Antibody Fv design against a Dietzia TetR family transcriptional regulator

Target (residues unprefixed): MAILGLLVDDLLSEPLTTAGRLDRLFADVAATAAAAPVYFASLTGELERELAVPAVSAARTEQLTSTLVRLLTPGVAAGEVREDLPLRFLAQMVGSTYISVIRYWRESPDYDITLNSARASHFLTGALAPGTG

Starting Fv (heavy chain H:, light chain L:, each numbered sequentially): VH: DVQLQESGPSLVKPSQTLSLTCSVTGDSITNNLWSWIRKFPGNRLEYMGYVLRDGSALYNPSLKSRISITRDTSKNQYYLDLNSVTTEDTATYYCANKAGDYWGQGTLVTVSA VL: DIVLTQSPATLSVTPGNSVSLSCRASQSVDIVLHWYQQKSHESPRLLIKFADQLESGIPSRFSGSGSGTDFTLSINSVETEDFGMYFCQQLDILPKTFGGGTKLEIK

The two are predicted to dock like this:
């Protein structure tokens, strides 16, 4: 979680679109998995086991959601993010997708994390886009 | 260098349509999202709605079907039409971008018989 | 609709002193709250975005804090050009709404 906060801080310092920040967020997953697959699988597997403890789960979920709310704020200002749903809910959907990509990669030797991270970013970009109303 | 300027009538009779124009200079209107806000006597601000990048609009539900916000990219202008006005629509009307960092100077519109 | 309640309605201060203005939301808006200043006969000026992000060109004596339902705008060492109206705006839950304002005036 602290590493994610630092990545988000870096992304917020750059002149990116919402799609660009999501692309970078998910590309980091794929890069980390490629560079250190055994370590990354062990670390994220241990973090997921901690989520079985209700108090730990609540605290980690709150930390993740708050970090991703911050990630989305420039896109809200620029009109890139839909306004018919609360920003916190949108951040929760980004977070759930982020965790799910990592979990599917850990659980399946045939999971193409590079391809599916790019797909996840594309899917979320479409889901976050403003509608016609 | 982006500048917004409201124009239109300062007096409108009840039951008529209030029509205002916002002229944008210093950038293409397609490069931002544009809104209308009004300030009533007594300092109450109301967000009226905005036009999306594809030219469609989102409106404050309190204005229901009597509001229309449109744009003309060839003139670099966007518009407010508010139908069936009453004296309660008397306010200073502002155009602004959605982010809120560019505002017009505001135009007072009085609705009176 | 989310009601934003600003307090106090009027705040009198001697230049050089510091002040805090309150904005309370009727339900959580997370950090999706802006602060505006409006002086007499001028358009609103954006000061703070998303609770605590200072807008470019705004003096650093302005700062914001809070999340959820309770928000504060702070002005450290008030200057004579700071007198006027201050409004909060939430933009998380449609329709977007404004607070009733706080008038900052010279004591």
């Amino acid at each position: 979680m602290a590493i994610l906060g630092l990545l988000v801080d870096d992304l917020l310092s750059e002149p990116l679109t919402t799609a660009g920040r999501l692309d970078r967020l998910f590309a980091d997953v794929a890069a980390t998995a490629a560079a250190a697959p055994v370590y990354f699988a062990s670390l994220t597997g241990e973090l997921e086991r901690e989520l079985a403890v209700p108090a730990v789960s609540a605290a980690r979920t709150e930390q993740l959601t708050s970090t991703l709310v911050r990630l989305l704020t420039p896109g809200v200002a620029a009109g890139e993010v839909r306004e018919d749903l609360p920003l916190r809910f949108l951040a929760q959907m980004v977070g759930s997708t982020y965790i799910s990509v990592i979990r599917y990669w850990r659980e399946s030797p045939d999971y193409d994390i590079t391809l599916n991270s790019a797909r996840a970013s594309h899917f979320l970009t479409g889901a976050l886009a403003p509608g016609t109303g | 260098d982006v500048q917004l300027q409201e124009s239109g009538p300062s007096l409108v009779k009840p039951s008529q349509t209030l029509s205002l124009t916002c002229s944008v200079t210093g950038d293409s209107i397609t490069n931002n999202l544009w809104s209308w806000i009004r300030k009533f006597p007594g300092n109450r601000l109301e967000y009226m709605g905005y036009v999306l990048r594809d030219g469609s609009a989102l409106y404050n539900p309190s204005l229901k079907s009597r509001i229309s916000i449109t744009r003309d990219t060839s003139k670099n202008q966007y518009y407010l039409d508010l139908n069936s006005v009453t004296t309660e629509d008397t306010a200073t009307y502002y155009c602004a971008n959605k982010a809120g960092d560019y505002w017009g100077q505001g135009t007072l519109v009085t609705v009176s018989a | 609709d989310i009601v934003l309640t600003q307090s106090p309605a009027t705040l009198s201060v001697t230049p050089g002193n510091s002040v805090s203005l309150s904005c309370r939301a009727s339900q959580s808006v997370d950090i999706v709250l802006h602060w505006y200043q409006q002086k007499s006969h001028e358009s609103p000026r954006l000061l703070i975005k998303f609770a605590d992000q200072l807008e470019s060109g705004i003096p650093s004596r302005f700062s914001g804090s809070g999340s959820g339902t309770d928000f504060t705008l702070s002005i450290n060492s008030v200057e004579t050009e700071d007198f006027g109206m201050y409004f909060c705006q939430q933009l998380d839950i449609l329709p977007k709404t404004f607070g009733g304002g706080t008038k900052l005036e010279i004591k």

All structures and binding effects were computed, not measured.

1. With H:Y to R at position 50 and L:D to N at position 30, the binder was predicted to hold the target far less firmly. In CDR-H2, H:Y50 had hydrogen-bonded to E83, while L:D30 in CDR-L1 had rested against V69 and formed a salt bridge with R88. Asparagine removed that charge, and arginine may have fitted poorly beside E83. No reliable pose emerged, and the starting design remained the current lead.

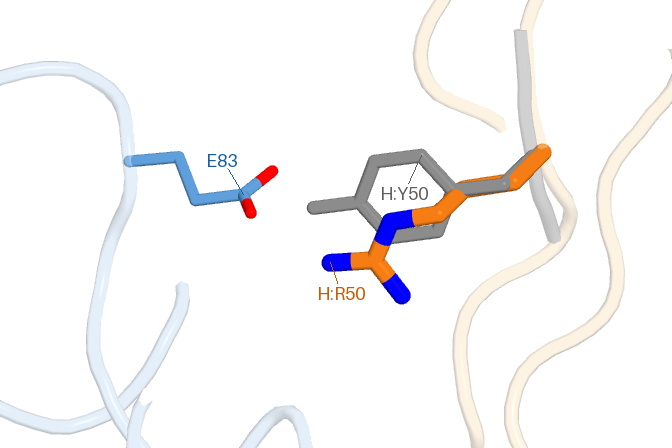
H:Y to R at position 50 near E83, overlaid on the earlier pose, with the old side chain gray, the new one orange and target residues blue. Here and below, any dashes link polar atoms that lie close in one sampled model; the text counts only contacts that most of the models share.

2. Provided L:D to E at position 30 and L:D to V at position 92 were present, the modelled hold loosened sharply. Glutamate kept the charge facing R88 but lengthened its reach. In CDR-L3, L:D92 had lain against P86 and hydrogen-bonded to the L87 backbone, which a valine side chain cannot do. The new contacts could not be resolved.

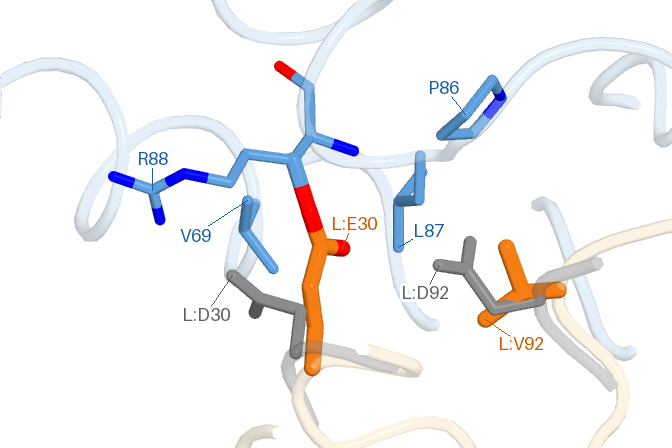
L:D to E at position 30 and L:D to V at position 92, with V69, P86, L87 and R88.

3. H:L to D at position 52 and L:I to L at position 31 left the binder with much weaker predicted binding. H:L52 had made no consistent contact, and L:I31 had touched V69. The old contacts did not explain so large a loss, and the new pose was uncertain.

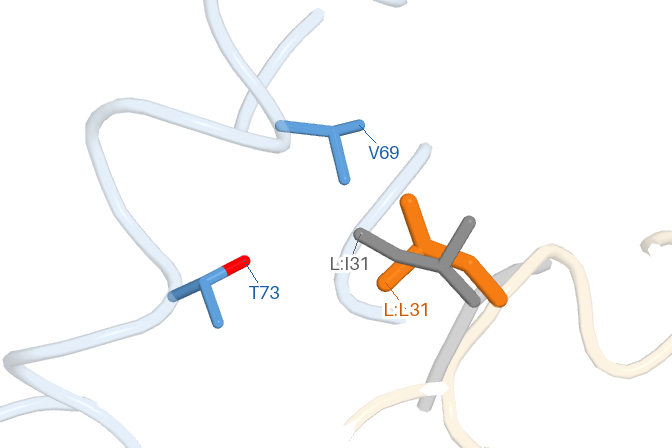
L:I to L at position 31, with V69 and T73.

4. Once L:F to L at position 50 and L:L to I at position 94 were introduced, the binder was expected to bind far more loosely. In CDR-L2, L:F50 had covered the helical residues T73, V76 and A77, whereas L:L94 only grazed E83. Leucine may have been too small to replace the ring, but no dependable pose was available to show this.

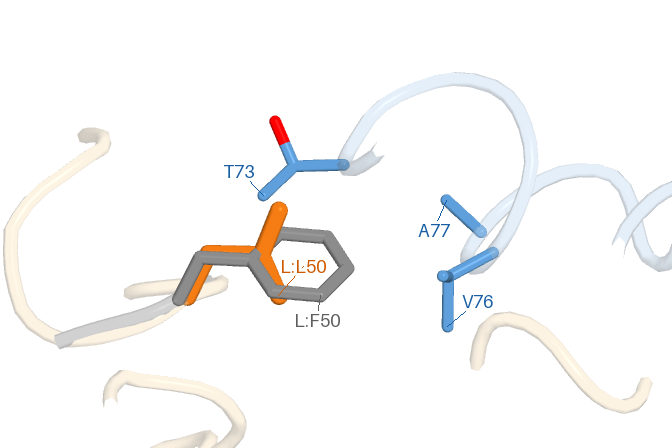
L:F to L at position 50, overlaid on the earlier pose, with T73, V76 and A77.

5. With H:Y to K at position 50 and L:L to Y at position 94, the computed hold was far weaker. Both sites faced E83, and the complex could not be placed reliably. As in variant 1, a flexible positive side chain may have been a poor substitute for a hydrogen-bonding ring, though the bulkier L:Y94 could also have interfered.

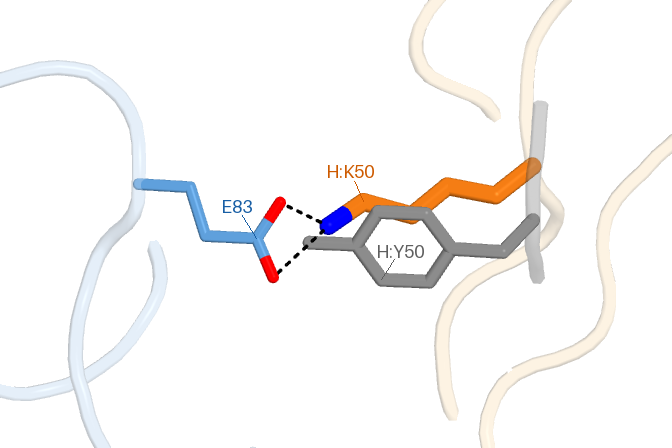
H:Y to K at position 50, with E83.

6. When H:K to E at position 98 and L:D to R at position 30 were present, the predicted hold slackened greatly. In CDR-H3, H:K98 had hydrogen-bonded to the V76 backbone and paired with E83. The pose was unresolved, but both reversals would have brought like charges together, H:E98 with E83 and L:R30 with R88, making repulsion plausible.

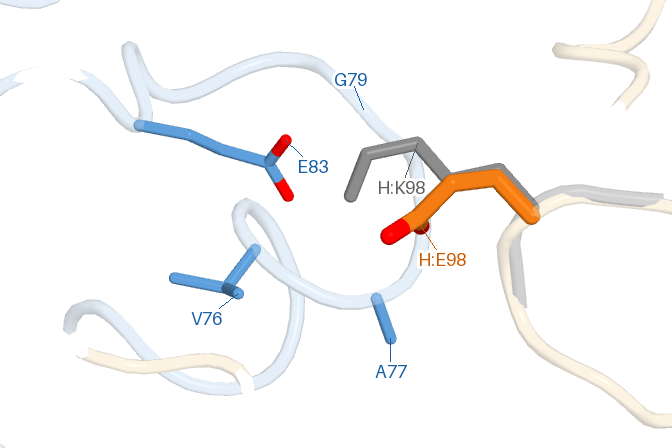
H:K to E at position 98, overlaid on the earlier pose, with V76, A77, G79 and E83.

7. H:R to K at position 53 and L:I to L at position 93 left the binder binding more tightly in the model. H:K53 only brushed A78, as arginine had. L:I93 had lacked a stable contact, but L:L93 settled against L85 and P86, suggesting that leucine's shape suited this nonpolar stretch of loop. Although L:Q53 lost its hydrogen bond to T73, the variant became the current lead.

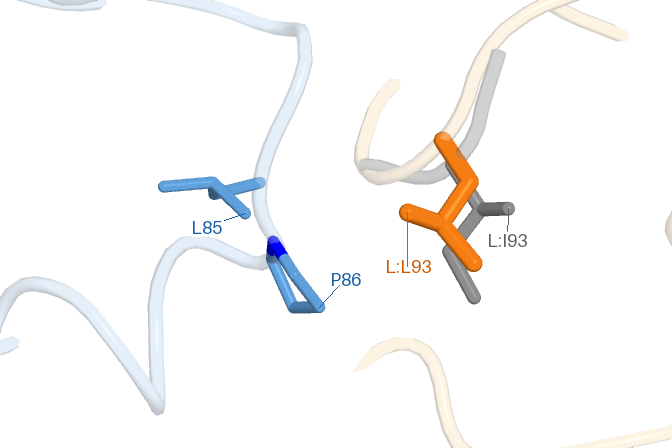
L:I to L at position 93, with L85 and P86.

8. Once H:K to R at position 53 and L:D to E at position 92 were made, predicted binding became far looser, with no trustworthy pose. Arginine merely restored the starting residue near A78. Glutamate's extra carbon may have spoiled the hydrogen bond to the L87 backbone, although it was not tested alone.

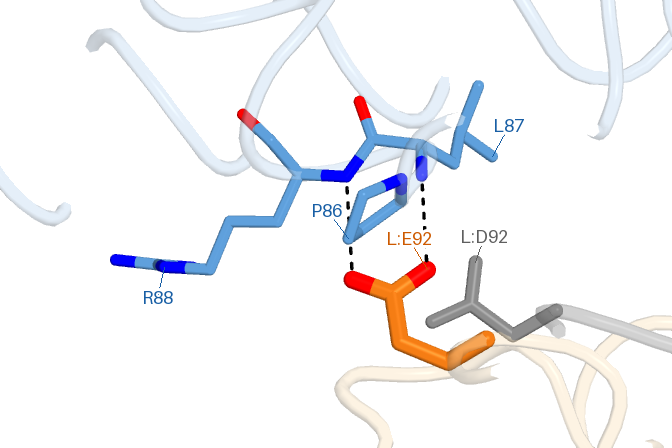
L:D to E at position 92, with P86, L87 and R88.

9. With L:I to W at position 31 and L:V to T at position 32, the binder was expected to hold the target much less firmly. These CDR-L1 residues had made nonpolar contacts with V69 and L87, respectively. Tryptophan may have crowded the helix, or threonine's hydroxyl may have suited L87 poorly; the uncertain pose left this open.

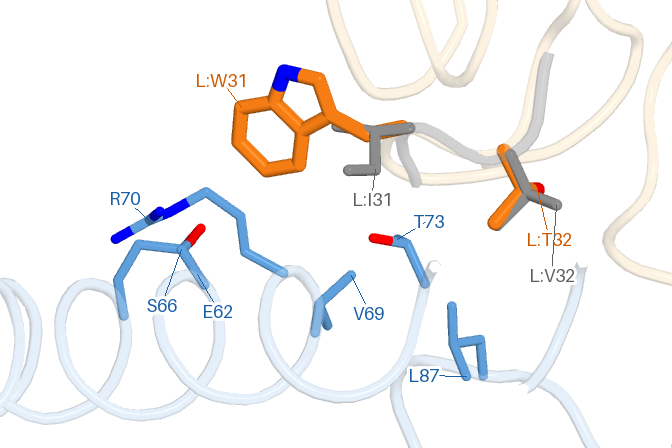
L:I to W at position 31 and L:V to T at position 32, overlaid on the earlier pose, with V69, T73 and L87.

10. Provided H:L to W at position 33 and L:L to P at position 93 were present, the computed hold weakened drastically. In CDR-H1, H:L33 had sat against G79, perhaps leaving no room for tryptophan. Proline removed the leucine lying on L85 and P86 and could have distorted CDR-L3. No credible pose was found.

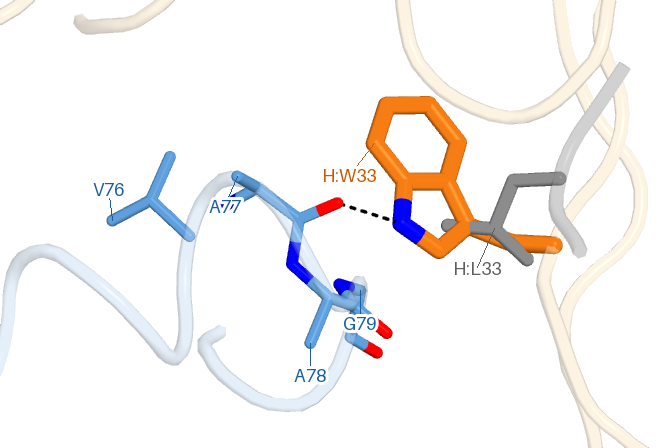
H:L to W at position 33, with A78 and G79.

11. L:D to Q at position 30 and L:F to H at position 50 left the modelled binding far weaker and the pose undetermined. Glutamine could not form a salt bridge with R88, and histidine offered T73, V76 and A77 a smaller, more polar ring. Either loss might have been responsible.

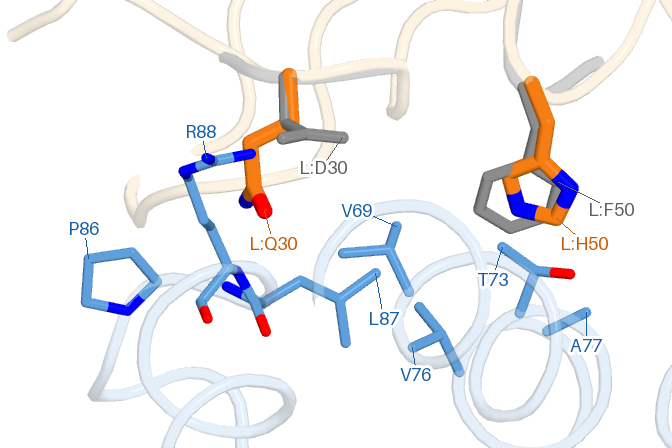
L:D to Q at position 30 and L:F to H at position 50, overlaid on the earlier pose, with T73, V76, A77 and R88.

12. Once L:D to I at position 92 and L:L to N at position 94 were introduced, the binder was predicted to bind much more loosely. Isoleucine could not reproduce the side-chain hydrogen bond to L87, while asparagine replaced a marginal contact with E83. The pose was again unreliable, and the current lead stayed unchanged.

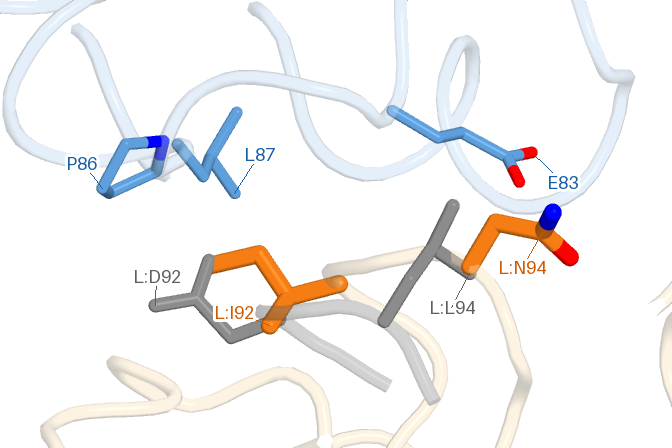
L:D to I at position 92 and L:L to N at position 94, with E83, P86 and L87.

13. With H:L to A at position 33 and H:Y to H at position 50, the binder was predicted to hold the target far more firmly. H:A33 gave up the G79 contact and only skimmed A78, while H:H50 kept the hydrogen bond to E83. H:L52 now met G79 and P130, and H:K53 formed a salt bridge with E80. The two smaller side chains perhaps let CDR-H2 approach more closely. Both mutations entered the current lead.

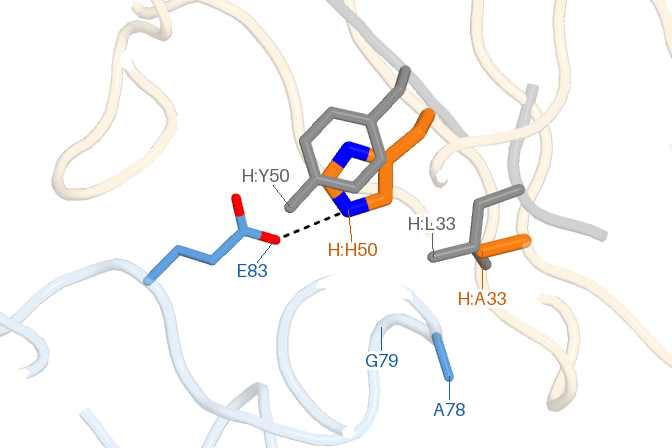
H:L to A at position 33 and H:Y to H at position 50, with A78, G79 and E83.

14. When H:K to R at position 98 and L:L to I at position 93 were present, the modelled hold loosened. H:R98 kept the E83 salt bridge but lost lysine's contacts with V76 and G79, and L:I93 no longer engaged L85 and P86. The contacts of H:L52 with G79, H:K53 with E80 and H:A99 with A77 also disappeared, suggesting a poorer overall fit. Neither mutation was kept.

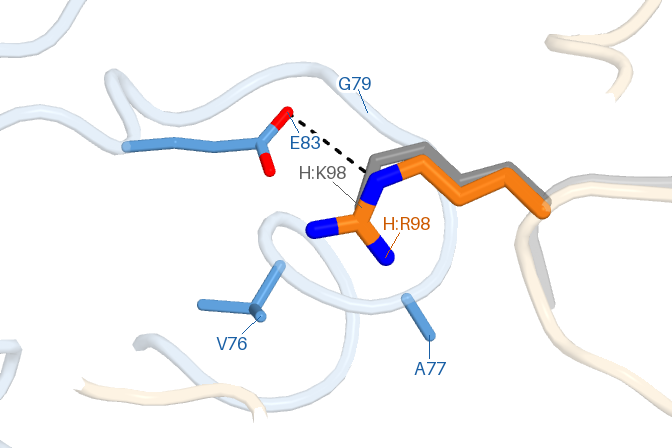
H:K to R at position 98, with V76, A77, G79 and E83.

15. H:K to M at position 98 and L:V to A at position 32 left the binder with tighter predicted binding. H:M98 still lay against G79 but lacked the V76 hydrogen bond and E83 salt bridge, so fit may have mattered more than positive charge there. L:A32 made only faint contact with L87. L:I31 gained a contact with T73, and L:K96 packed against E83 as L:L94 ceased to. Both mutations were kept, their separate effects unknown.

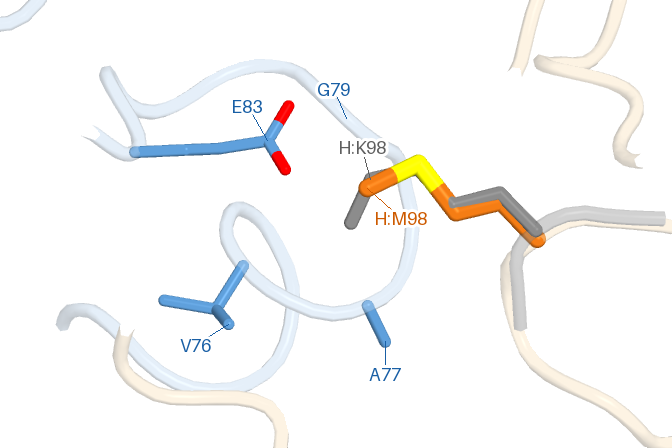
H:K to M at position 98, with V76, A77, G79 and E83.

Variant 15 was the best overall, with a confidently modelled interface and far stronger predicted binding than the start: VH: DVQLQESGPSLVKPSQTLSLTCSVTGDSITNNAWSWIRKFPGNRLEYMGHVLKDGSALYNPSLKSRISITRDTSKNQYYLDLNSVTTEDTATYYCANMAGDYWGQGTLVTVSA VL: DIVLTQSPATLSVTPGNSVSLSCRASQSVDIALHWYQQKSHESPRLLIKFADQLESGIPSRFSGSGSGTDFTLSINSVETEDFGMYFCQQLDLLPKTFGGGTKLEIK

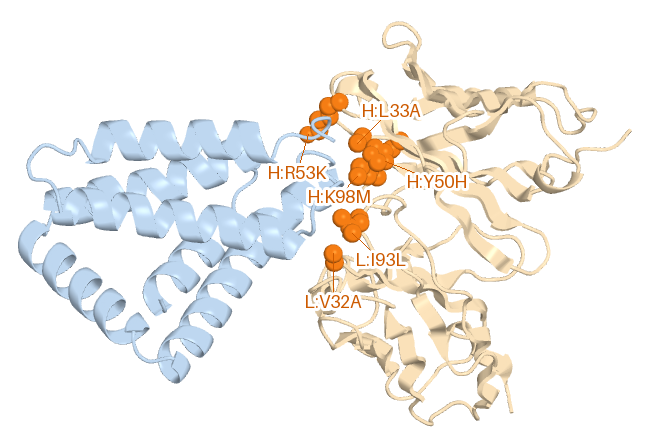
The final complex, with the target pale blue, the binder pale orange and side chains that differ from the start as orange spheres.

Because mutations came in pairs, single-position preferences remained inferences. Along the target's helix, the predictions favored nonpolar cover from L:I31 on V69 and T73, the L:F50 ring on T73, V76 and A77, and H:A99 packing and backbone-bonding at A77. Around G79 they favored H:L52 and H:M98, with a small residue at H:33. The acidic loop residues were best served by H:K53 at E80, and by the compact hydrogen-bonding H:H50, the positive L:K96 and the L:L94 backbone at E83. Farther along, they favored L:L93 against D84, L85 and P86, and short aspartates at L:92 for the L87 backbone and L:30 for R88.

The predictions argued against replacing either aspartate, even with glutamate, or exchanging L:F50 or L:L93. They also disfavored tryptophan at H:33 or L:31, lysine or arginine at H:50, and glutamate or arginine at H:98.